The target was a RidA family protein from unclassified Chloroflexota, possibly a single domain of it.

Target sequence: MITRQESRHVITGHESKLDGKPAYSSAVVAGGTIYLAGATSGRDAAGNVVGRGDIEAQTIAVFESLKSTLAATHATFADLTKITVLATKLEYRAKIGEVRSRYIPQPPPASTFMVVSSLADPEFLVEIEGIAVVSAKA

Starting nanobody (VHH), numbered sequentially along the chain: EVQLVESGGGLVQAGGSLRLFCAASGFTVSDHAMAWLRQAPGKRREWVALIFVMGYTFYADSVKDRFTISRDNAKNTVSLQMNSLKPEDTAIYFCARGWNIYDVLWGQGTQVTVSS

Modelled complex:
Amino acid sequence: MITRQESRHVITGHESKLDGKPAYSSAVVAGGTIYLAGATSGRDAAGNVVGRGDIEAQTIAVFESLKSTLAATHATFADLTKITVLATKLEYRAKIGEVRSRYIPQPPPASTFMVVSSLADPEFLVEIEGIAVVSAKA
Amino acid sequence: EVQLVESGGGLVQAGGSLRLFCAASGFTVSDHAMAWLRQAPGKRREWVALIFVMGYTFYADSVKDRFTISRDNAKNTVSLQMNSLKPEDTAIYFCARGWNIYDVLWGQGTQVTVSS
């Protein structure tokens, strides 16, 4: 399988790997729509989950990751039209929402919040995916 | 031409303070998460401090309340203020772009040695 970085696909290097190749793109741009893979807090240099046990730290890291991916597609949080928030406990909703308000300007995107039994690593407490729309290039 | 150059390392007595600097060229530090890491002899490289684009900071438990990461956007630098230094803080300290190491740029590092 050939791995390459193209203008329509964003590969950050943080994606999980299959046979040494990224298993997914962090973003795909199609027809002015940007599809964002779900972001988690990620791992540090020693392989530890960033913000372990800390929902605020993990949510901040998620939004910082999404900000970076959006910037690579020449977009910002103002271009978001939809987000889906996956959390591992209902009690996290209030803090996730509070952090979200620090990053996403008014008017907010459409939103889904749901509680799941686990994310890809049980130490990830939150994962957020999204859709953004930008004008076509001139 | 993207480069990170660390400076400010040296020998200091336990309980002392030291300030490290990281000068960036080829990119704007305020557009990226920036980090300090360290590697002691015979140890794996470990994360020390992180500053996100929005200015939020996070620290490893071993340095919390003793170290402070900051950035100077006008000078395009990141710094690490290290107070109450202990012999176990002895390491080569690296500045990095990114908090997840897969695509990070690293400098050559600056040696910090804390004597008892």

All structures here were computed, so every effect on binding is a prediction rather than a measurement.

Round 1 tried Y56H in CDR2, where tyrosine lay against the target's Ile60, Arg102 and Tyr103 and hydrogen-bonded to Arg102. Per the model, the mutation probably impaired recognition of the target. The complex could no longer be modelled reliably, perhaps because histidine was too short and polar to supply both the packing and the bond.

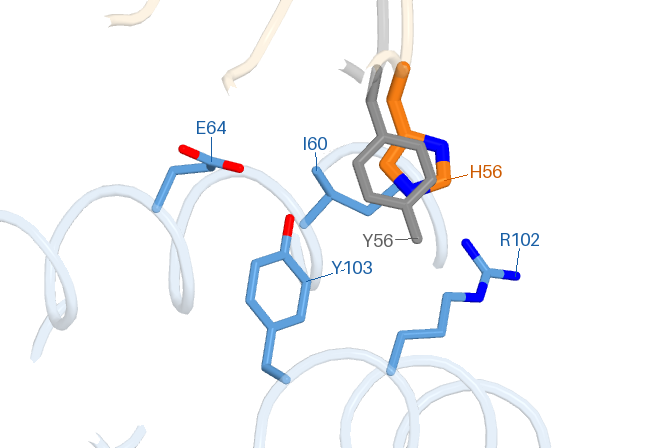
Y56H beside target Ile60, Glu64, Arg102 and Tyr103, with the old side chain gray, the new one orange and target residues blue. These views use one predicted model apiece and draw its polar contacts as dashes; the text goes by what most predictions agree on, which may be fewer bonds.

Round 2 made F52M, replacing a CDR2 ring that rested on the target's helical Ile60, Ala61 and Glu64. With methionine, predicted binding was poorer. No dependable binding position emerged, suggesting that a flexible chain could not stand in for the flat, rigid ring.

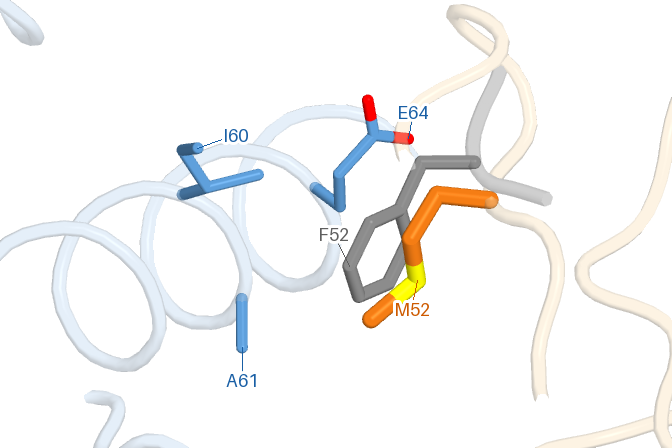
F52M with target Ile60, Ala61 and Glu64.

Round 3 tested V53T in CDR2. The valine touched target Lys67, and its backbone hydrogen-bonded to target Glu64. This binder was a stronger predicted hit and became the parent. Threonine kept the backbone bond, packed against Glu64 and added hydrogen bonds to both residues. A hydroxyl on a valine-sized side chain probably suited these charged neighbors better than a methyl.

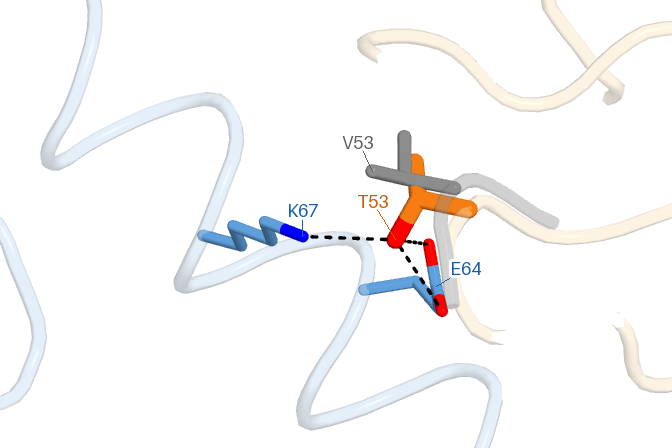
V53T with target Glu64 and Lys67.

In round 4, T53A trimmed that threonine, the partner of target Glu64 and Lys67. The model indicated greatly impaired recognition, so threonine stayed. Alanine only grazed the pair, and a new backbone bond between binder Asp103 and target Gly13 apparently could not make up for the missing hydrogen bonds.

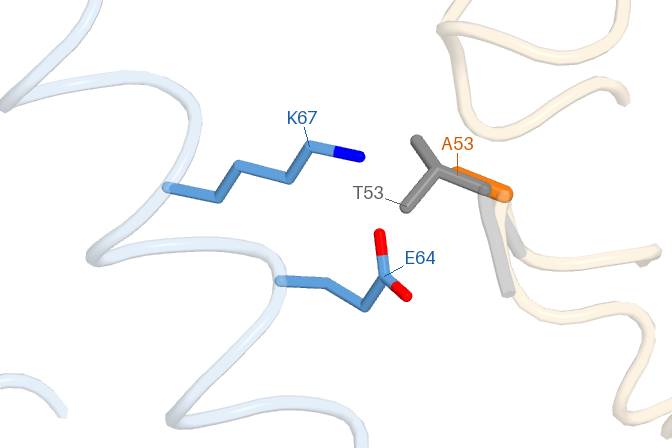
T53A with target Glu64 and Lys67.

Round 5 introduced F52Y, adding a hydroxyl to the ring lying on target Ile60, Ala61 and Glu64. Binding was expected to be poorer than the parent's. Tyrosine touched the same residues, but binder Trp99 lost contact with target Glu64, and binder Asp103 with target Gly13. The hydroxyl may have nudged CDR3 out of position.

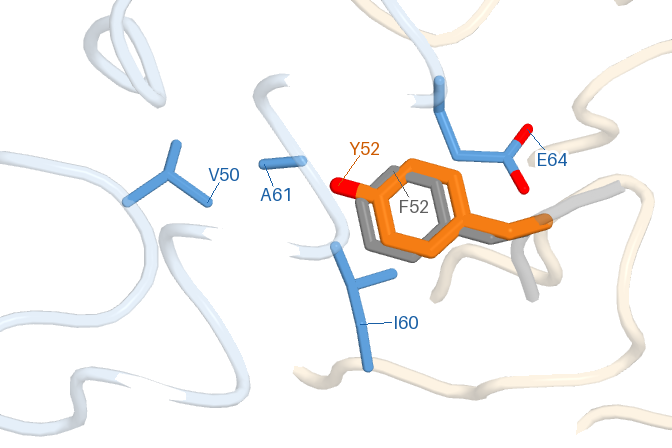
F52Y with target Val50, Ile60, Ala61 and Glu64.

Round 6 turned to CDR3 with I101D. The isoleucine lay on target Ala45 and shared a backbone hydrogen bond with target Arg43. The result was a far stronger predicted hit and the new parent. Aspartate still touched Ala45, while the binder's framework gained contacts: Arg44 met target Ala45 and Ala46, and Glu46 hydrogen-bonded to target Asn48. Binder Trp99 and Asn100 lost their packing on target Glu64 and His14, respectively. A small polar residue may have let the framework settle against this target loop, though aspartate's own contacts did not explain the gain.

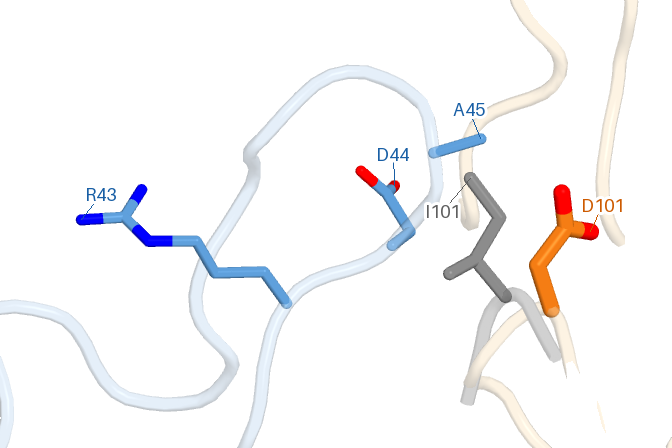
I101D with target Arg43, Asp44 and Ala45.

Round 7 tried L50F, enlarging a CDR2 leucine that leaned on target Val50. Per the model, recognition probably suffered badly. Phenylalanine found no stable contact. Binder Trp99 regained target Glu64, but the framework contacts won in round 6 disappeared, as though the ring was too bulky for that close approach.

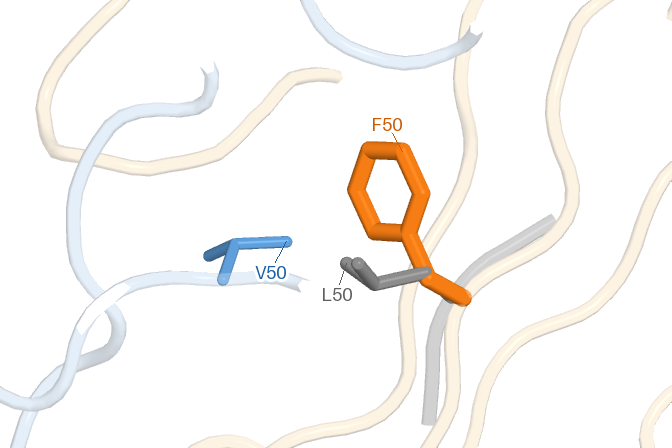
L50F with target Val50.

Round 8 made N100S, shortening a CDR3 asparagine that hydrogen-bonded to target His14. With this mutation, predicted binding was poorer. Serine bonded to His14 too, so the contacts offered no clear explanation.

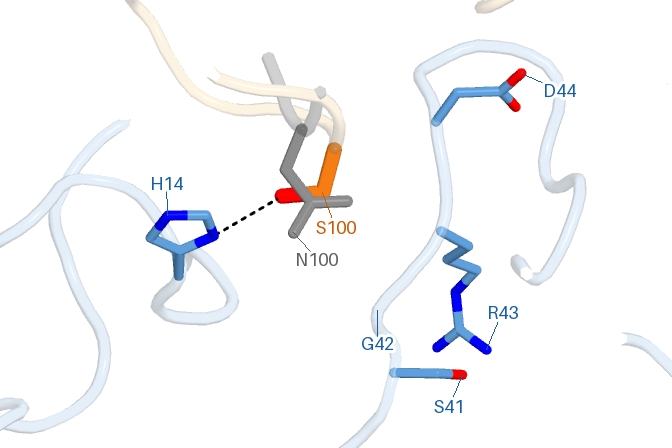
N100S with target His14, Ser41, Gly42, Arg43 and Asp44.

Round 9 tested F52L, swapping the ring on target Ile60, Ala61 and Glu64 for a branched aliphatic group. This binder was a much weaker predicted hit than the parent, and its placement on the target was uncertain. Together with methionine and tyrosine, leucine suggested that the site needed an unsubstituted aromatic ring, with hydrophobicity alone being insufficient.

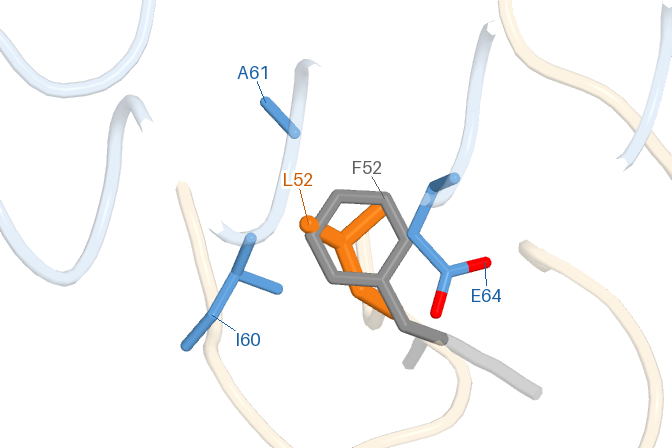
F52L with target Ile60, Ala61 and Glu64.

In round 10, Y102G removed a CDR3 side chain that packed against the target's Gly13, His14 and Lys17. The model pointed to enhanced recognition, and this design became the parent. Glycine merely brushed target Thr12, Gly13 and His14. Binder Trp99 traded target His14 for Ala61, and binder Asn100 packed on His14 again. Less bulk or a freer backbone probably helped the rest of CDR3 seat itself.

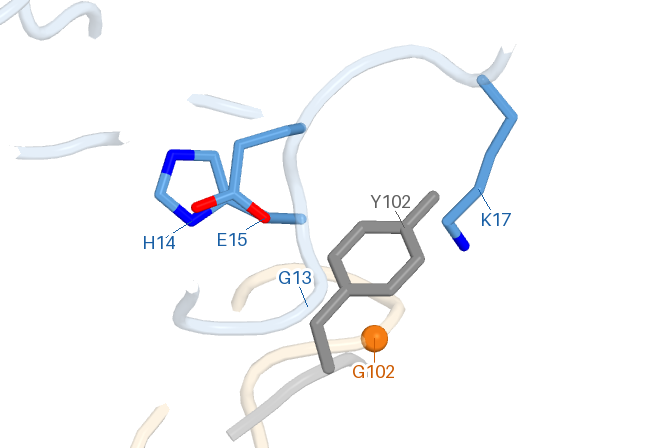
Y102G with target Gly13, His14, Glu15 and Lys17.

Round 11 introduced Y56L, replacing the tyrosine that touched target Ile60, Arg102 and Tyr103. Binding was expected to be far poorer. The model could not settle on a trustworthy complex, plausibly because leucine offered neither an aromatic face nor a hydrogen bond for Arg102.

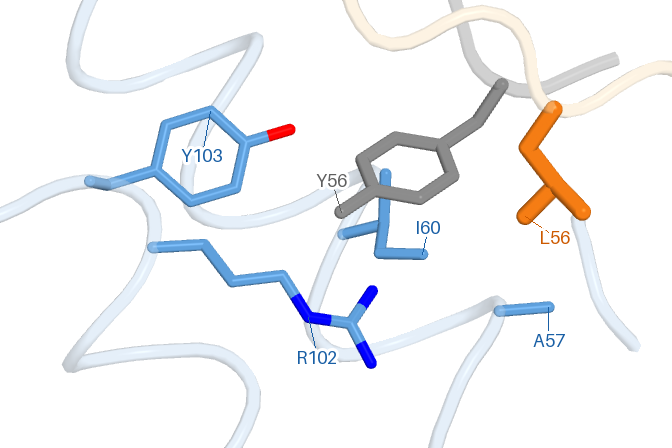
Y56L with target Ala57, Ile60, Arg102 and Tyr103.

Round 12 tried Y56K, putting a positive charge where tyrosine met the same three target residues. The predicted hit was much weaker than the parent. Lysine reached only Ile60, and binder Met54 lost its backbone bond to target Glu64. Repulsion from target Arg102 may have compounded the loss of the ring.

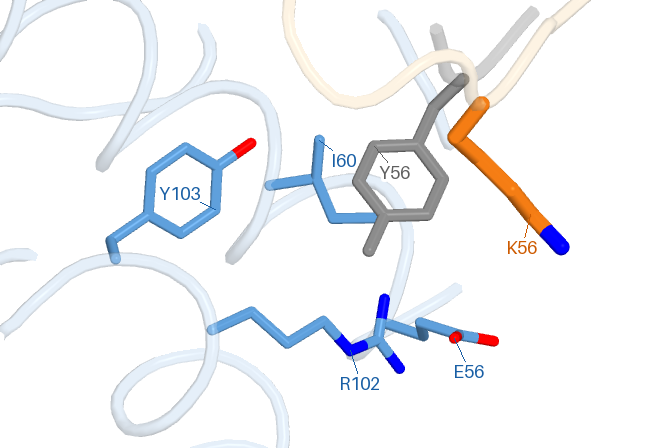
Y56K with target Glu56, Ile60, Arg102 and Tyr103.

Round 13 made Y56W, offering a larger ring in place of the tyrosine bonded to target Arg102. Per the model, recognition was probably severely impaired. Tryptophan lay on target Glu56 and Ile60, leaving Arg102 and Tyr103. Binder Trp47 gained a bond to target Asp44 and binder Trp99 touched target Glu64, but framework Arg44 and Arg45 lost their bonds to target Ala45 and Ala46. The bigger ring seemed to shift the whole binder.

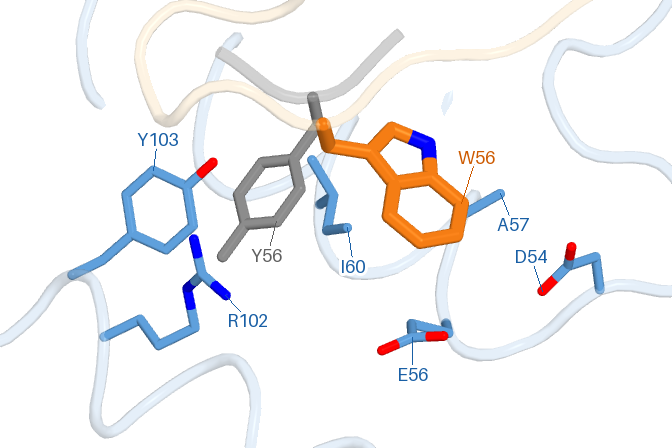
Y56W with target Asp54, Glu56, Ala57, Ile60, Arg102 and Tyr103.

Round 14 tested G102R, lengthening the CDR3 residue that skimmed target Thr12, Gly13 and His14. With arginine, modelled binding was poorer. It packed on target Thr12 and Ser65 and hydrogen-bonded to Thr69 and the Ser65 backbone. However, binder Trp99 lost target Val50, and binder Asp101 lost target Arg43 and Asp44. As with tyrosine, a large side chain here seemed to make contacts at its neighbors' expense.

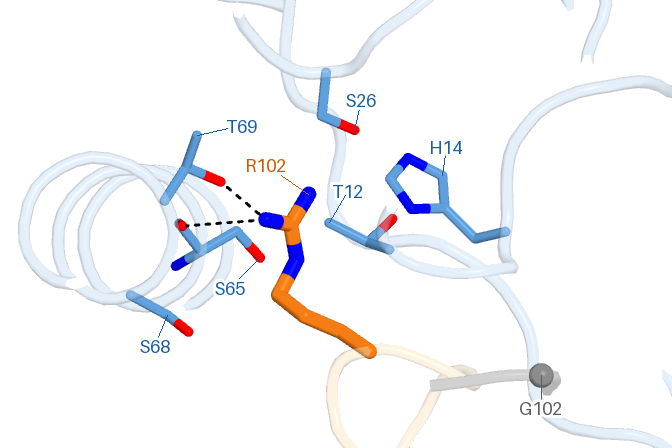
G102R, with the old binder laid onto the new pose, beside target Thr12, His14, Ser26, Ser65, Ser68 and Thr69.

Round 15 introduced M54F in CDR2, where methionine packed on target Tyr103 and hydrogen-bonded through its backbone to target Glu64. This binder was a far weaker predicted hit than the parent. No credible docked arrangement was found, perhaps because a rigid ring could not fit where methionine could bend.

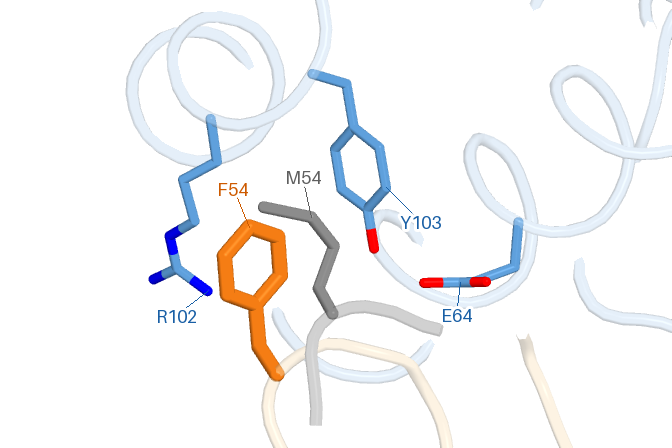
M54F with target Glu64, Arg102 and Tyr103.

The best design carried V53T/I101D/Y102G. It was predicted to bind far better than the starting nanobody, and its interface was modelled with confidence.

Final sequence: EVQLVESGGGLVQAGGSLRLFCAASGFTVSDHAMAWLRQAPGKRREWVALIFTMGYTFYADSVKDRFTISRDNAKNTVSLQMNSLKPEDTAIYFCARGWNDGDVLWGQGTQVTVSS

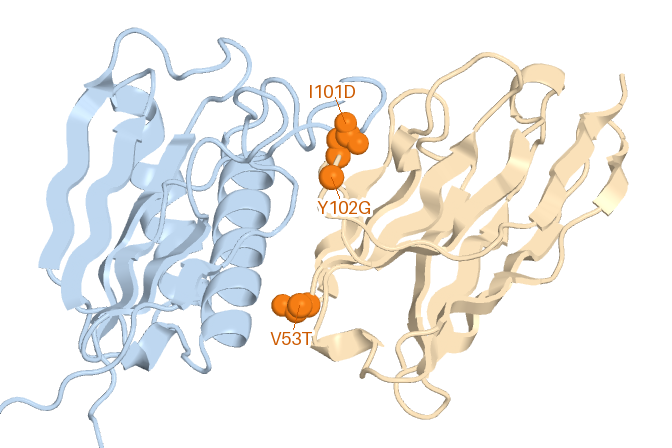
The final complex, with the target pale blue, the binder pale orange and side chains that differ from the start shown as orange spheres.

Against this target's helices, the predictions favored a closely fitted CDR2. Binder Phe52 supplied a plain aromatic ring for target Ile60 and Ala61, and binder Thr53 a small hydroxyl-bearing side chain for target Glu64 and Lys67. Flexible binder Met54 lay on target Tyr103, while binder Tyr56 combined packing with a hydrogen bond to target Arg102. Binder Leu50 suited target Val50, and Phe58, never varied, covered target Ala57 and Ile60.

Against the target's loops, the predictions favored a compact CDR3, with Asn100 by target His14, polar Asp101 along target Arg43 to Ala45, and glycine at binder position 102. Binder Trp99, also never varied, bonded to the backbone of target Ser41, and framework Arg44 to Trp47 held the target loop from Asp44 to Asn48. The modelled results argued against replacing binder Phe52 or Tyr56, trimming Thr53 or Asn100, and adding bulk at binder positions 50, 54 or 102, even where a larger side chain made new contacts.